The starting design was a nanobody (VHH) directed at a type II toxin-antitoxin system HicA family toxin from Calditrichota, and it sat against the toxin's helices and loops using all three CDRs and part of its framework. All structures and binding effects described here were computed, not measured.

Target sequence: MPESAVTRIPRIEHRKVLKAFRALGYSEDLNTPDITVLRQNAFPFRRITIPNNPAISTELIRLYLLDLKIDFEVFYNFLEAEKP

Starting nanobody: QVQLVETGGGLVQAGGSLRLSCAASGSISSIFVIGWFRQAPGKEREFVATIEWGGDSTYYADSVKGRFTISRDNGKNMVYLQMHSLKPEDTAIYYCAAVVAGSPTRPRSSLYWGQGTQVTVSS

The two are predicted to dock like this:
């Protein structure tokens, strides 16, 4: 699997990030003007905080995925179609 | 470790219905979420729907909301995709897919795929 194609995406649209995490079993726990908190629906009920910027740094997403033990390549499959 | 087998695909006229089934076997207690993706000819594979393996929470792609329903039979290790109001643009190979998150003894996650089942919607 070509790591380079995925690593060249510096930012991802906020809506696509939220949709991908919701497909991975997260729900909105808190939504304020500045942040959206997503909470895992099942054990271990982890939370992540997504800034409400129009586009989210892929680096930030990678840090959350490391903590959640989900490879970015797996997460990438849940993003709405993106051009290679 | 996880094997997924799809059934239920076929040819149907626009406006019709189909139900896809996915049988999961192997290390299925490790599944986090399970669901459906599809790939039309010449297009990238796209998300359709997921359901939590251990719960009832579901999520759908916008293009199928209100028309498709994902469900799971507790204890039978089966996942279903009920499709209604089918359109020609729903024509694709439908894949069952399961996510197994990393653990202390196996830190990398895995995404398992079935072989796919063809759905063809004619006008």
């Amino acid at each position: 699997m070509p790591e380079s194609a995925v690593t060249r995406i510096p930012r991802i649209e906020h809506r696509k990030v939220l949709k991908a995490f919701r497909a991975l079993g997260y729900s909105e726990d808190l939504n304020t003007p500045d942040i959206t908190v997503l909470r895992q629906n099942a054990f271990p009920f982890r939370r992540i905080t997504i800034p409400n910027n129009p586009a989210i740094s892929t680096e930030l997403i990678r840090l959350y995925l490391l903590d959640l033990k989900i490879d970015f390549e797996v997460f990438y499959n849940f993003l709405e179609a993106e051009k290679p | 470790q996880v094997q997924l087998v799809e059934t239920g695909g076929g040819l149907v006229q626009a406006g019709g219905s189909l139900r896809l089934s996915c049988a999961a076997s192997g290390s299925i207690s490790s599944i986090f979420v399970i669901g459906w993706f599809r790939q039309a000819p010449g297009k990238e594979r796209e998300f359709v729907a997921t359901i939590e393996w251990g719960g009832d929470s579901t999520y759908y792609a916008d293009s199928v909301k209100g028309r498709f329903t994902i469900s799971r039979d507790n204890g039978k290790n089966m996942v279903y995709l009920q499709m209604h109001s089918l359109k020609p643009e729903d024509t694709a190979i439908y894949y069952c897919a399961a996510v197994v998150a990393g653990s202390p003894t196996r830190p990398r996650s895995s995404l398992y795929w079935g072989q796919g089942t063809q759905v063809t919607v004619s006008s």

Numbering is sequential along each chain and follows no antibody scheme. The binder's Val33, Phe37, Phe47, Val99 and Leu111 covered a largely nonpolar target surface formed by Ala23, Leu24, Val74, Asn77 and Phe78. CDR2 lay along target Lys19, Arg22, Ala23 and Asn41, while CDR3 followed the target loop from Lys69 to Asp71. Salt bridges joined binder Asp62 to target Lys19 and binder Arg108 to target Asp71.

Trial 1 made Tyr59Thr in CDR2, where the tyrosine had rested on the target helix at Lys19, Arg22 and Ala23. The mutation was predicted to diminish binding greatly. The nanobody shifted, Thr59 met target Leu60 instead, and binder Phe32 and Ser57 lost their respective contacts with target Gln40 and Asn41. Threonine was probably too short to cover the helix as the ring had.

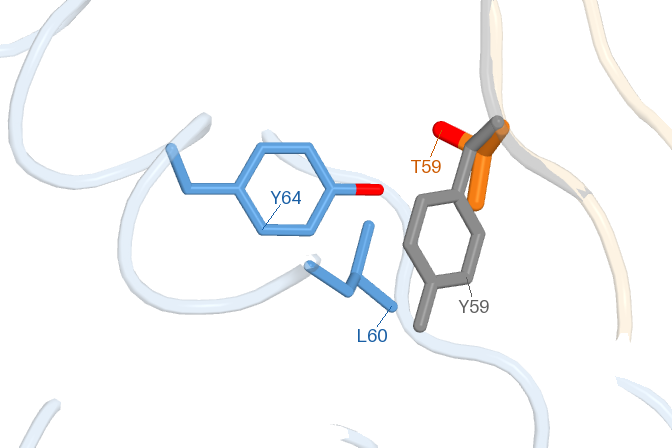
Tyr59Thr near target Leu60 and Tyr64, with the old binder laid onto the new pose; in close-ups the old side chain is gray, the new one orange and target residues blue. Only one of the repeated predictions is pictured each time, with dashes for its possible hydrogen bonds; only those that persist from model to model count as bonds in the text.

Trial 2 replaced the same helix-facing tyrosine with a longer polar residue, Tyr59Gln. This was computed to be strongly unfavorable. Gln59 reached target Arg22 and Ala23 but not Lys19, the pose moved, and the Gln40 and Asn41 contacts disappeared again. A flexible amide seemed a poor substitute for a broad, flat ring.

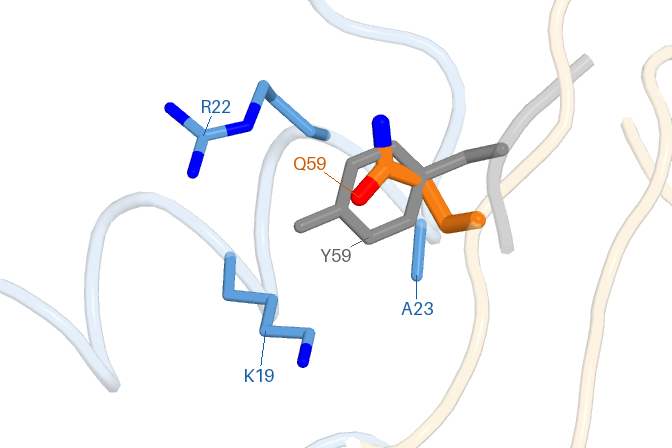
Tyr59Gln beside target Lys19, Arg22 and Ala23.

Trial 3, Tyr59Leu, offered that helix a nonpolar side chain. It scored below the current lead, still the starting design. Leu59 touched all three of the tyrosine's partners, and new contacts appeared nearby, including a salt bridge from binder Asp62 to target Arg15. However, binder Phe32 and Ser57 again let go of the target, suggesting that leucine's shape seated the surrounding loops less well.

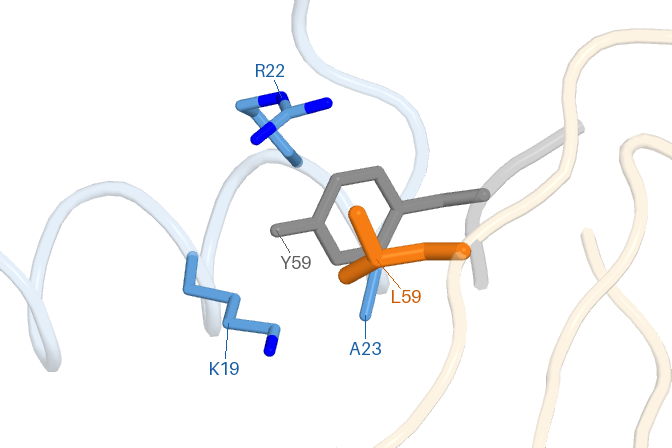
Tyr59Leu with target Lys19, Arg22 and Ala23.

Trial 4 made Ser109Arg in CDR3, where the serine had touched target Ile70 and hydrogen-bonded to the backbone of Asp71. The predicted effect was negative. Arg109 stayed against Ile70 but traded the Asp71 bond for a backbone-to-backbone bond with target Lys69. Binder Gly102 lost its own bond to Lys69, and binder Val33 came away from target Leu24. Accommodating the long side chain may have disturbed how the two loops lined up.

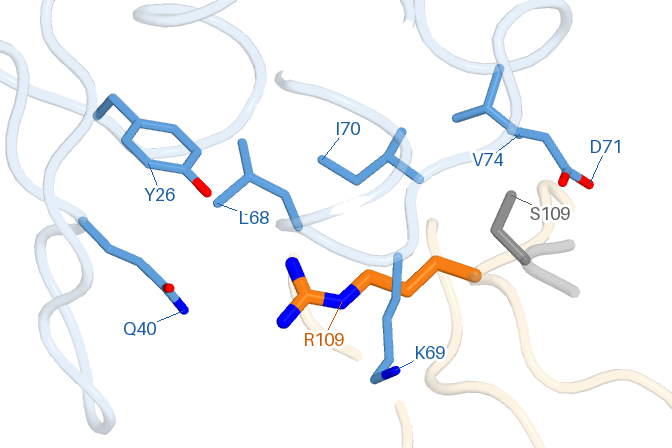
Ser109Arg among target residues including Lys69, Ile70 and Asp71.

Trial 5, Tyr59Phe, removed only the hydroxyl from the ring lying on target Lys19, Arg22 and Ala23. It was predicted to be neutral and was not carried forward. Phe59 preserved all these contacts, implying that the ring mattered and the hydroxyl added little.

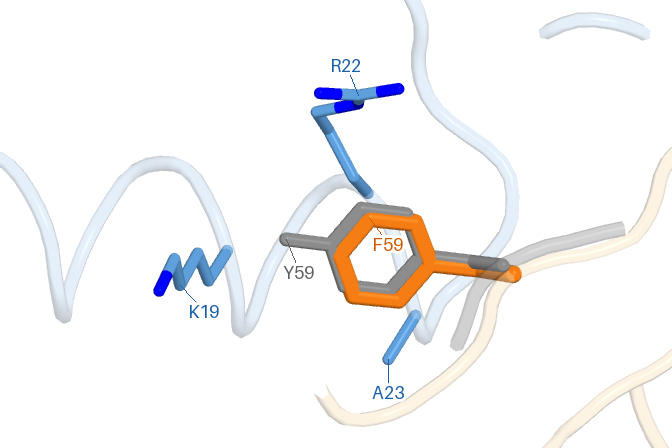
Tyr59Phe against target Lys19, Arg22 and Ala23.

Trial 6 introduced Leu111Arg in CDR3, replacing a leucine that had nestled against target Val74 and Asn77. The variant scored far below the current lead. No reliable binding arrangement emerged, so its contacts could not be read. Placing a long, charged group on a mostly nonpolar helix face was a plausible cause.

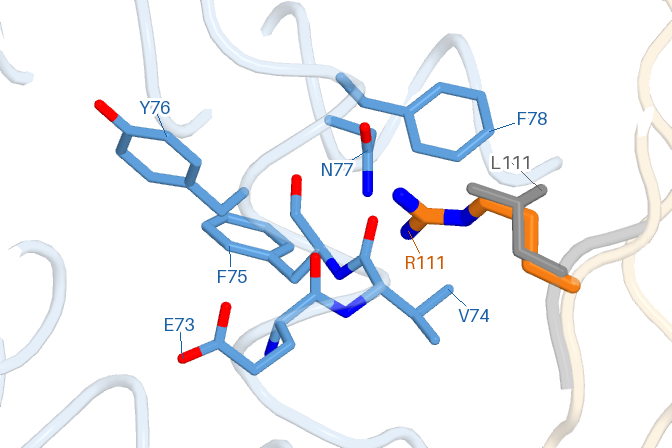
Leu111Arg laid onto the earlier design's pose, with target residues Glu73 through Phe78.

Trial 7 made Thr50Gly in CDR2, where the threonine had both pressed against target Ala23 and hydrogen-bonded to its backbone. This was predicted to be severely deleterious. Here too the nanobody could not be placed with confidence. Glycine has no side chain to fill the space or supply a hydroxyl, and it may also have loosened the base of CDR2.

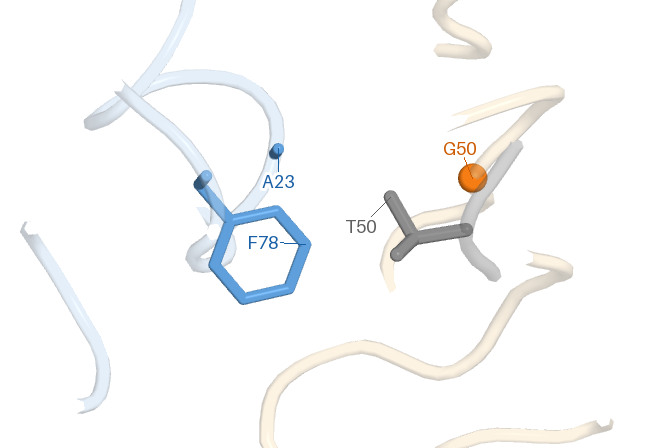
Thr50Gly near target Ala23 and Phe78.

Trial 8, Leu111Gln, put an uncharged polar residue where the leucine had met target Val74 and Asn77. It was computed to be unfavorable. Gln111 hydrogen-bonded to Asn77 but no longer covered Val74, and the backbone bond to target Lys69 passed from binder Gly102 to Ser109. The new polar contact apparently did not repay the lost nonpolar packing.

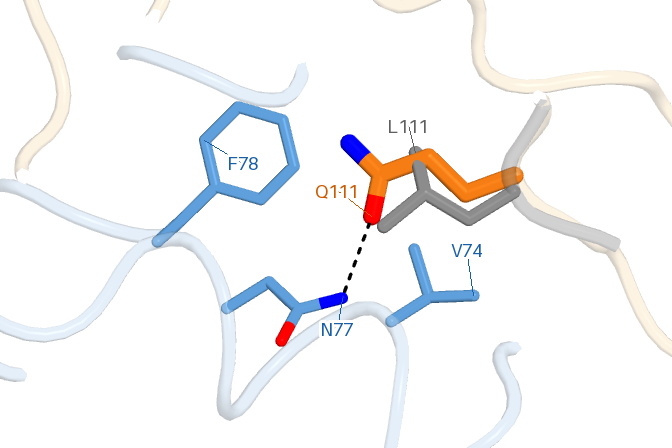
Leu111Gln with target Val74, Asn77 and Phe78.

Trial 9 exchanged the same leucine for an aromatic residue, Leu111Phe. The mutation was predicted to diminish binding. Phe111 kept target Val74 and Asn77 and also reached Phe78, as did binder Thr50, so the contacts alone did not explain the result. The larger, stiffer ring may have fitted less comfortably than leucine.

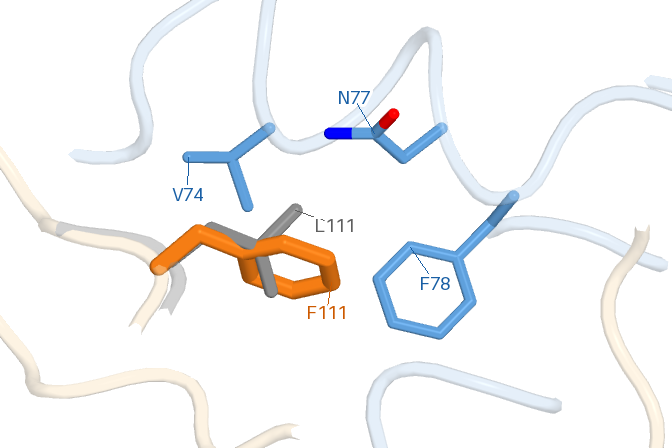
Leu111Phe beside target Val74, Asn77 and Phe78.

Trial 10 made Ser57His in CDR2, where the serine had leaned on target Asn41 and hydrogen-bonded to it. It scored about level with the current lead, which stayed in place. His57 retained both interactions and added a hydrogen bond to target Ser27. Such a bond may gain little if it merely replaces one with water.

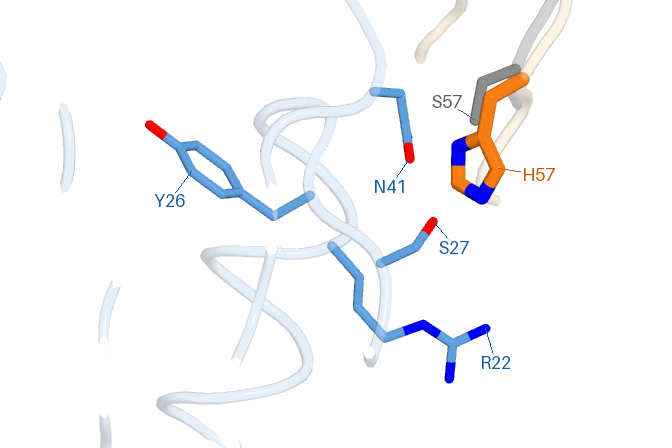
Ser57His with target Arg22, Tyr26, Ser27 and Asn41.

Trial 11, Glu52Lys, reversed the charge of another CDR2 residue that had touched and hydrogen-bonded to target Asn41. The predicted effect was strongly negative. Lys52 only grazed Asn41, the nanobody moved, and CDR3 lost its hydrogen bonds to the backbone of target Lys69 and Asp71. Lysine's length or positive charge probably suited this spot poorly.

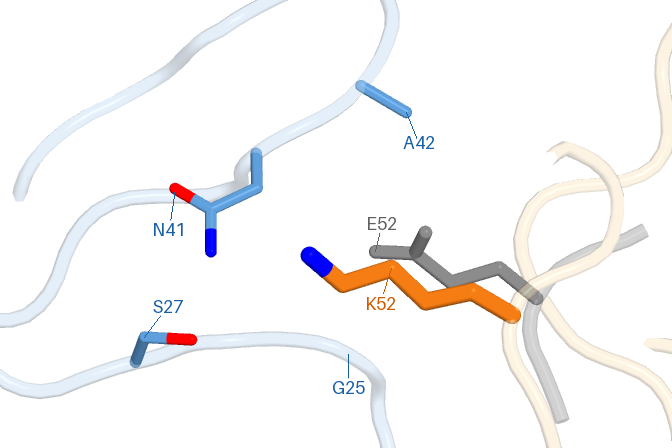
Glu52Lys near target Gly25, Ser27, Asn41 and Ala42.

Trial 12, Glu52Gln, removed the charge from that Asn41-bonded glutamate while keeping its size. It was predicted to boost binding and became the current lead. Gln52 settled against target Ala42 without the bond to Asn41. A neutral amide likely cost less to shield from water beside this loop than a charged group did.

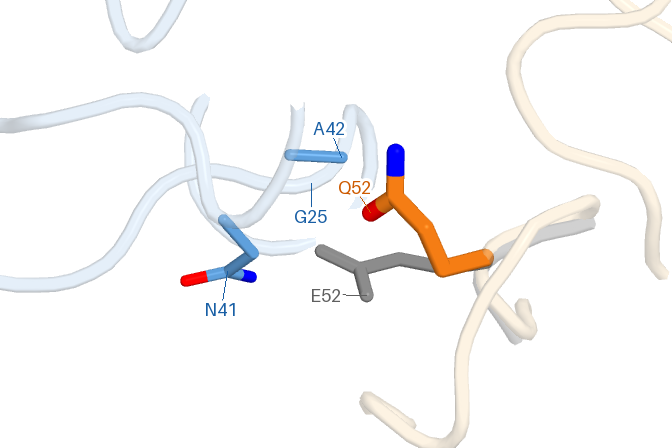
Glu52Gln with target Gly25, Asn41 and Ala42.

Trial 13 added Gly102Asp to the Glu52Gln design, in which this CDR3 glycine only brushed target Lys69. It was predicted to be neutral and was not retained. Asp102 lay against Lys69 and formed a salt bridge with target Arg46. Among other rearrangements, binder Val99 left target Val74, and binder Ser109 switched its hydrogen bond from the backbone of Asp71 to that of Lys69. Gains and losses may have cancelled.

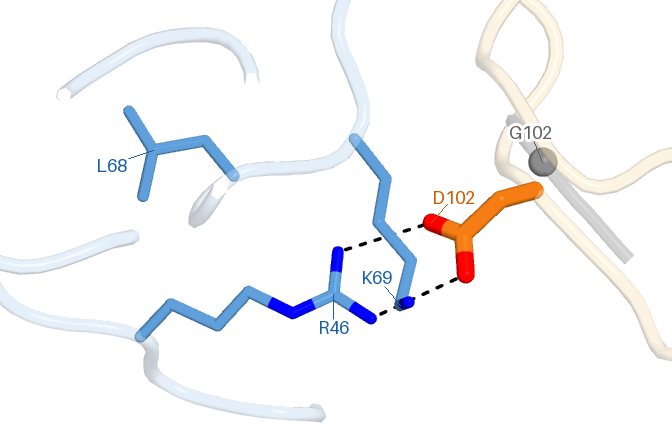
Gly102Asp beside target Arg46, Leu68 and Lys69.

Trial 14 made Phe32Tyr in CDR1, where the current lead's ring had only faint contact with target Leu24 and Gln40. Computed binding was essentially unchanged, and phenylalanine stayed. Tyr32 hydrogen-bonded to Gln40 and the backbone of Leu24, perhaps just offsetting the cost of stripping water from its hydroxyl.

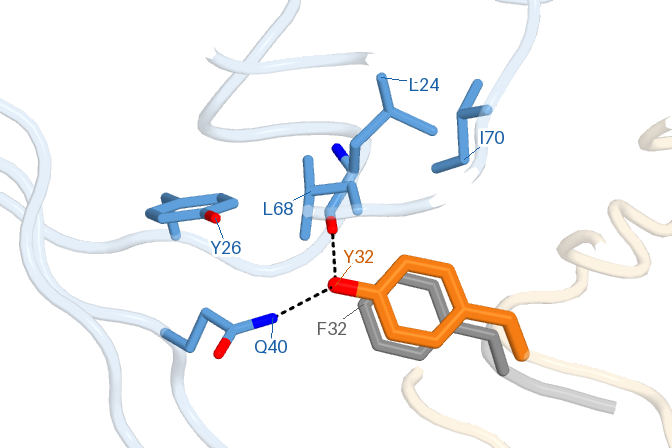
Phe32Tyr among target residues including Leu24, Tyr26 and Gln40.

Trial 15 introduced Ala101Ile at a CDR3 alanine that had no consistent contact with the target. The mutation was computed to be favorable and joined Glu52Gln in the current lead. Ile101 reached target Ile70, and binder Val99 regained contact with target Leu24. The larger aliphatic side chain probably buried nonpolar surface that alanine had left uncovered.

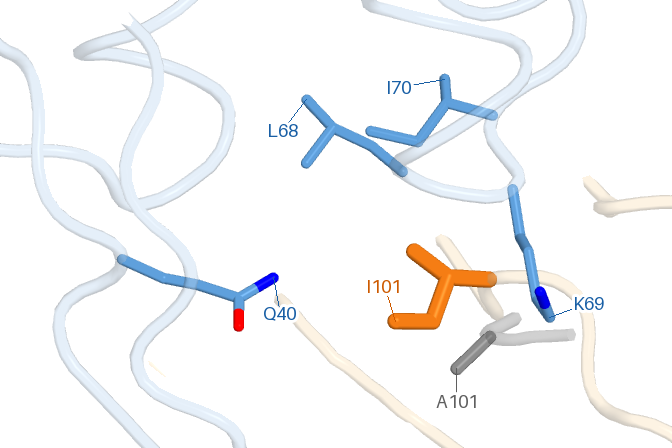
Ala101Ile with target Gln40, Leu68, Lys69 and Ile70.

Trial 16 repeated Tyr59Phe on the double mutant, whose tyrosine still rested on target Lys19, Arg22 and Ala23. It scored about the same as the current lead, so tyrosine was kept. The contacts were unchanged, again suggesting that either ring served.

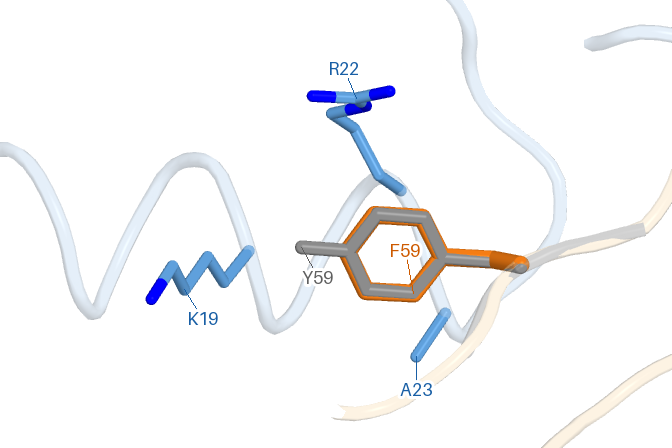
Tyr59Phe alongside target Lys19, Arg22 and Ala23.

Trial 17, Gln52Tyr, replaced the glutamine lying against target Ala42. It was predicted to be deleterious. Tyr52 also touched Ala42, and binder Ser57 gained a hydrogen bond to target Asn41, so the contacts offered no clear cause. The ring may have been too bulky or rigid for the site.

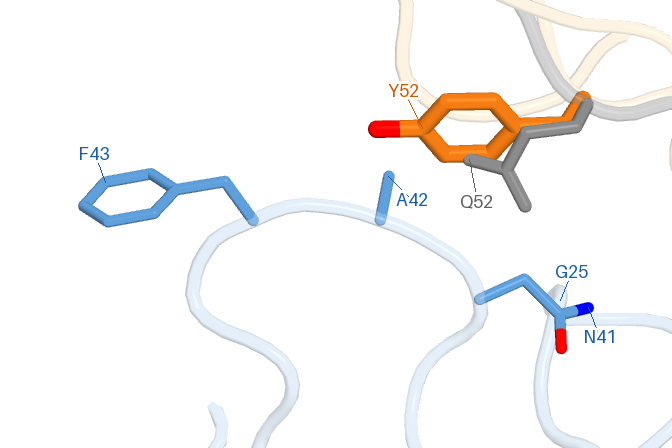
Gln52Tyr near target Gly25, Asn41, Ala42 and Phe43.

The best design overall was Glu52Gln + Ala101Ile, which scored far above the starting nanobody and had a confidently predicted interface.

Final nanobody: QVQLVETGGGLVQAGGSLRLSCAASGSISSIFVIGWFRQAPGKEREFVATIQWGGDSTYYADSVKGRFTISRDNGKNMVYLQMHSLKPEDTAIYYCAAVVIGSPTRPRSSLYWGQGTQVTVSS

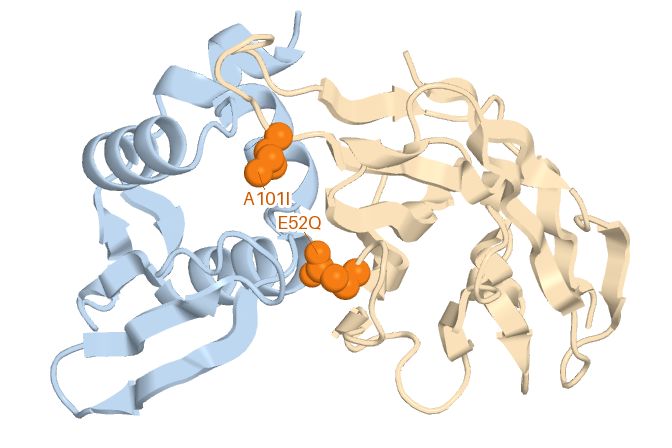
The whole final complex, with the target pale blue, the binder pale orange and the side chains of Gln52 and Ile101 as orange spheres.

For this target, the predictions favored a binder that covered the nonpolar surface around Ala23, Leu24, Val74 and Phe78 and extended that cover onto Ile70. On the binder, this meant an aromatic ring at position 59, threonine at 50, leucine at 111, a larger aliphatic residue such as isoleucine at 101, and a neutral, medium-sized glutamine at 52, with Ser109 bonded to target Asp71. Framework Phe37 and Phe47 and the salt bridges from Asp62 and Arg108 remained in the interface, though their importance was not tested. Extra polar contacts from positions 32, 57 and 102 brought no predicted gain. The changes to avoid, by these predictions, were removing the ring at 59 or the side chain at 50, placing long, positively charged residues at 52, 109 or 111, making 111 polar, and putting aromatic bulk at 52 or 111.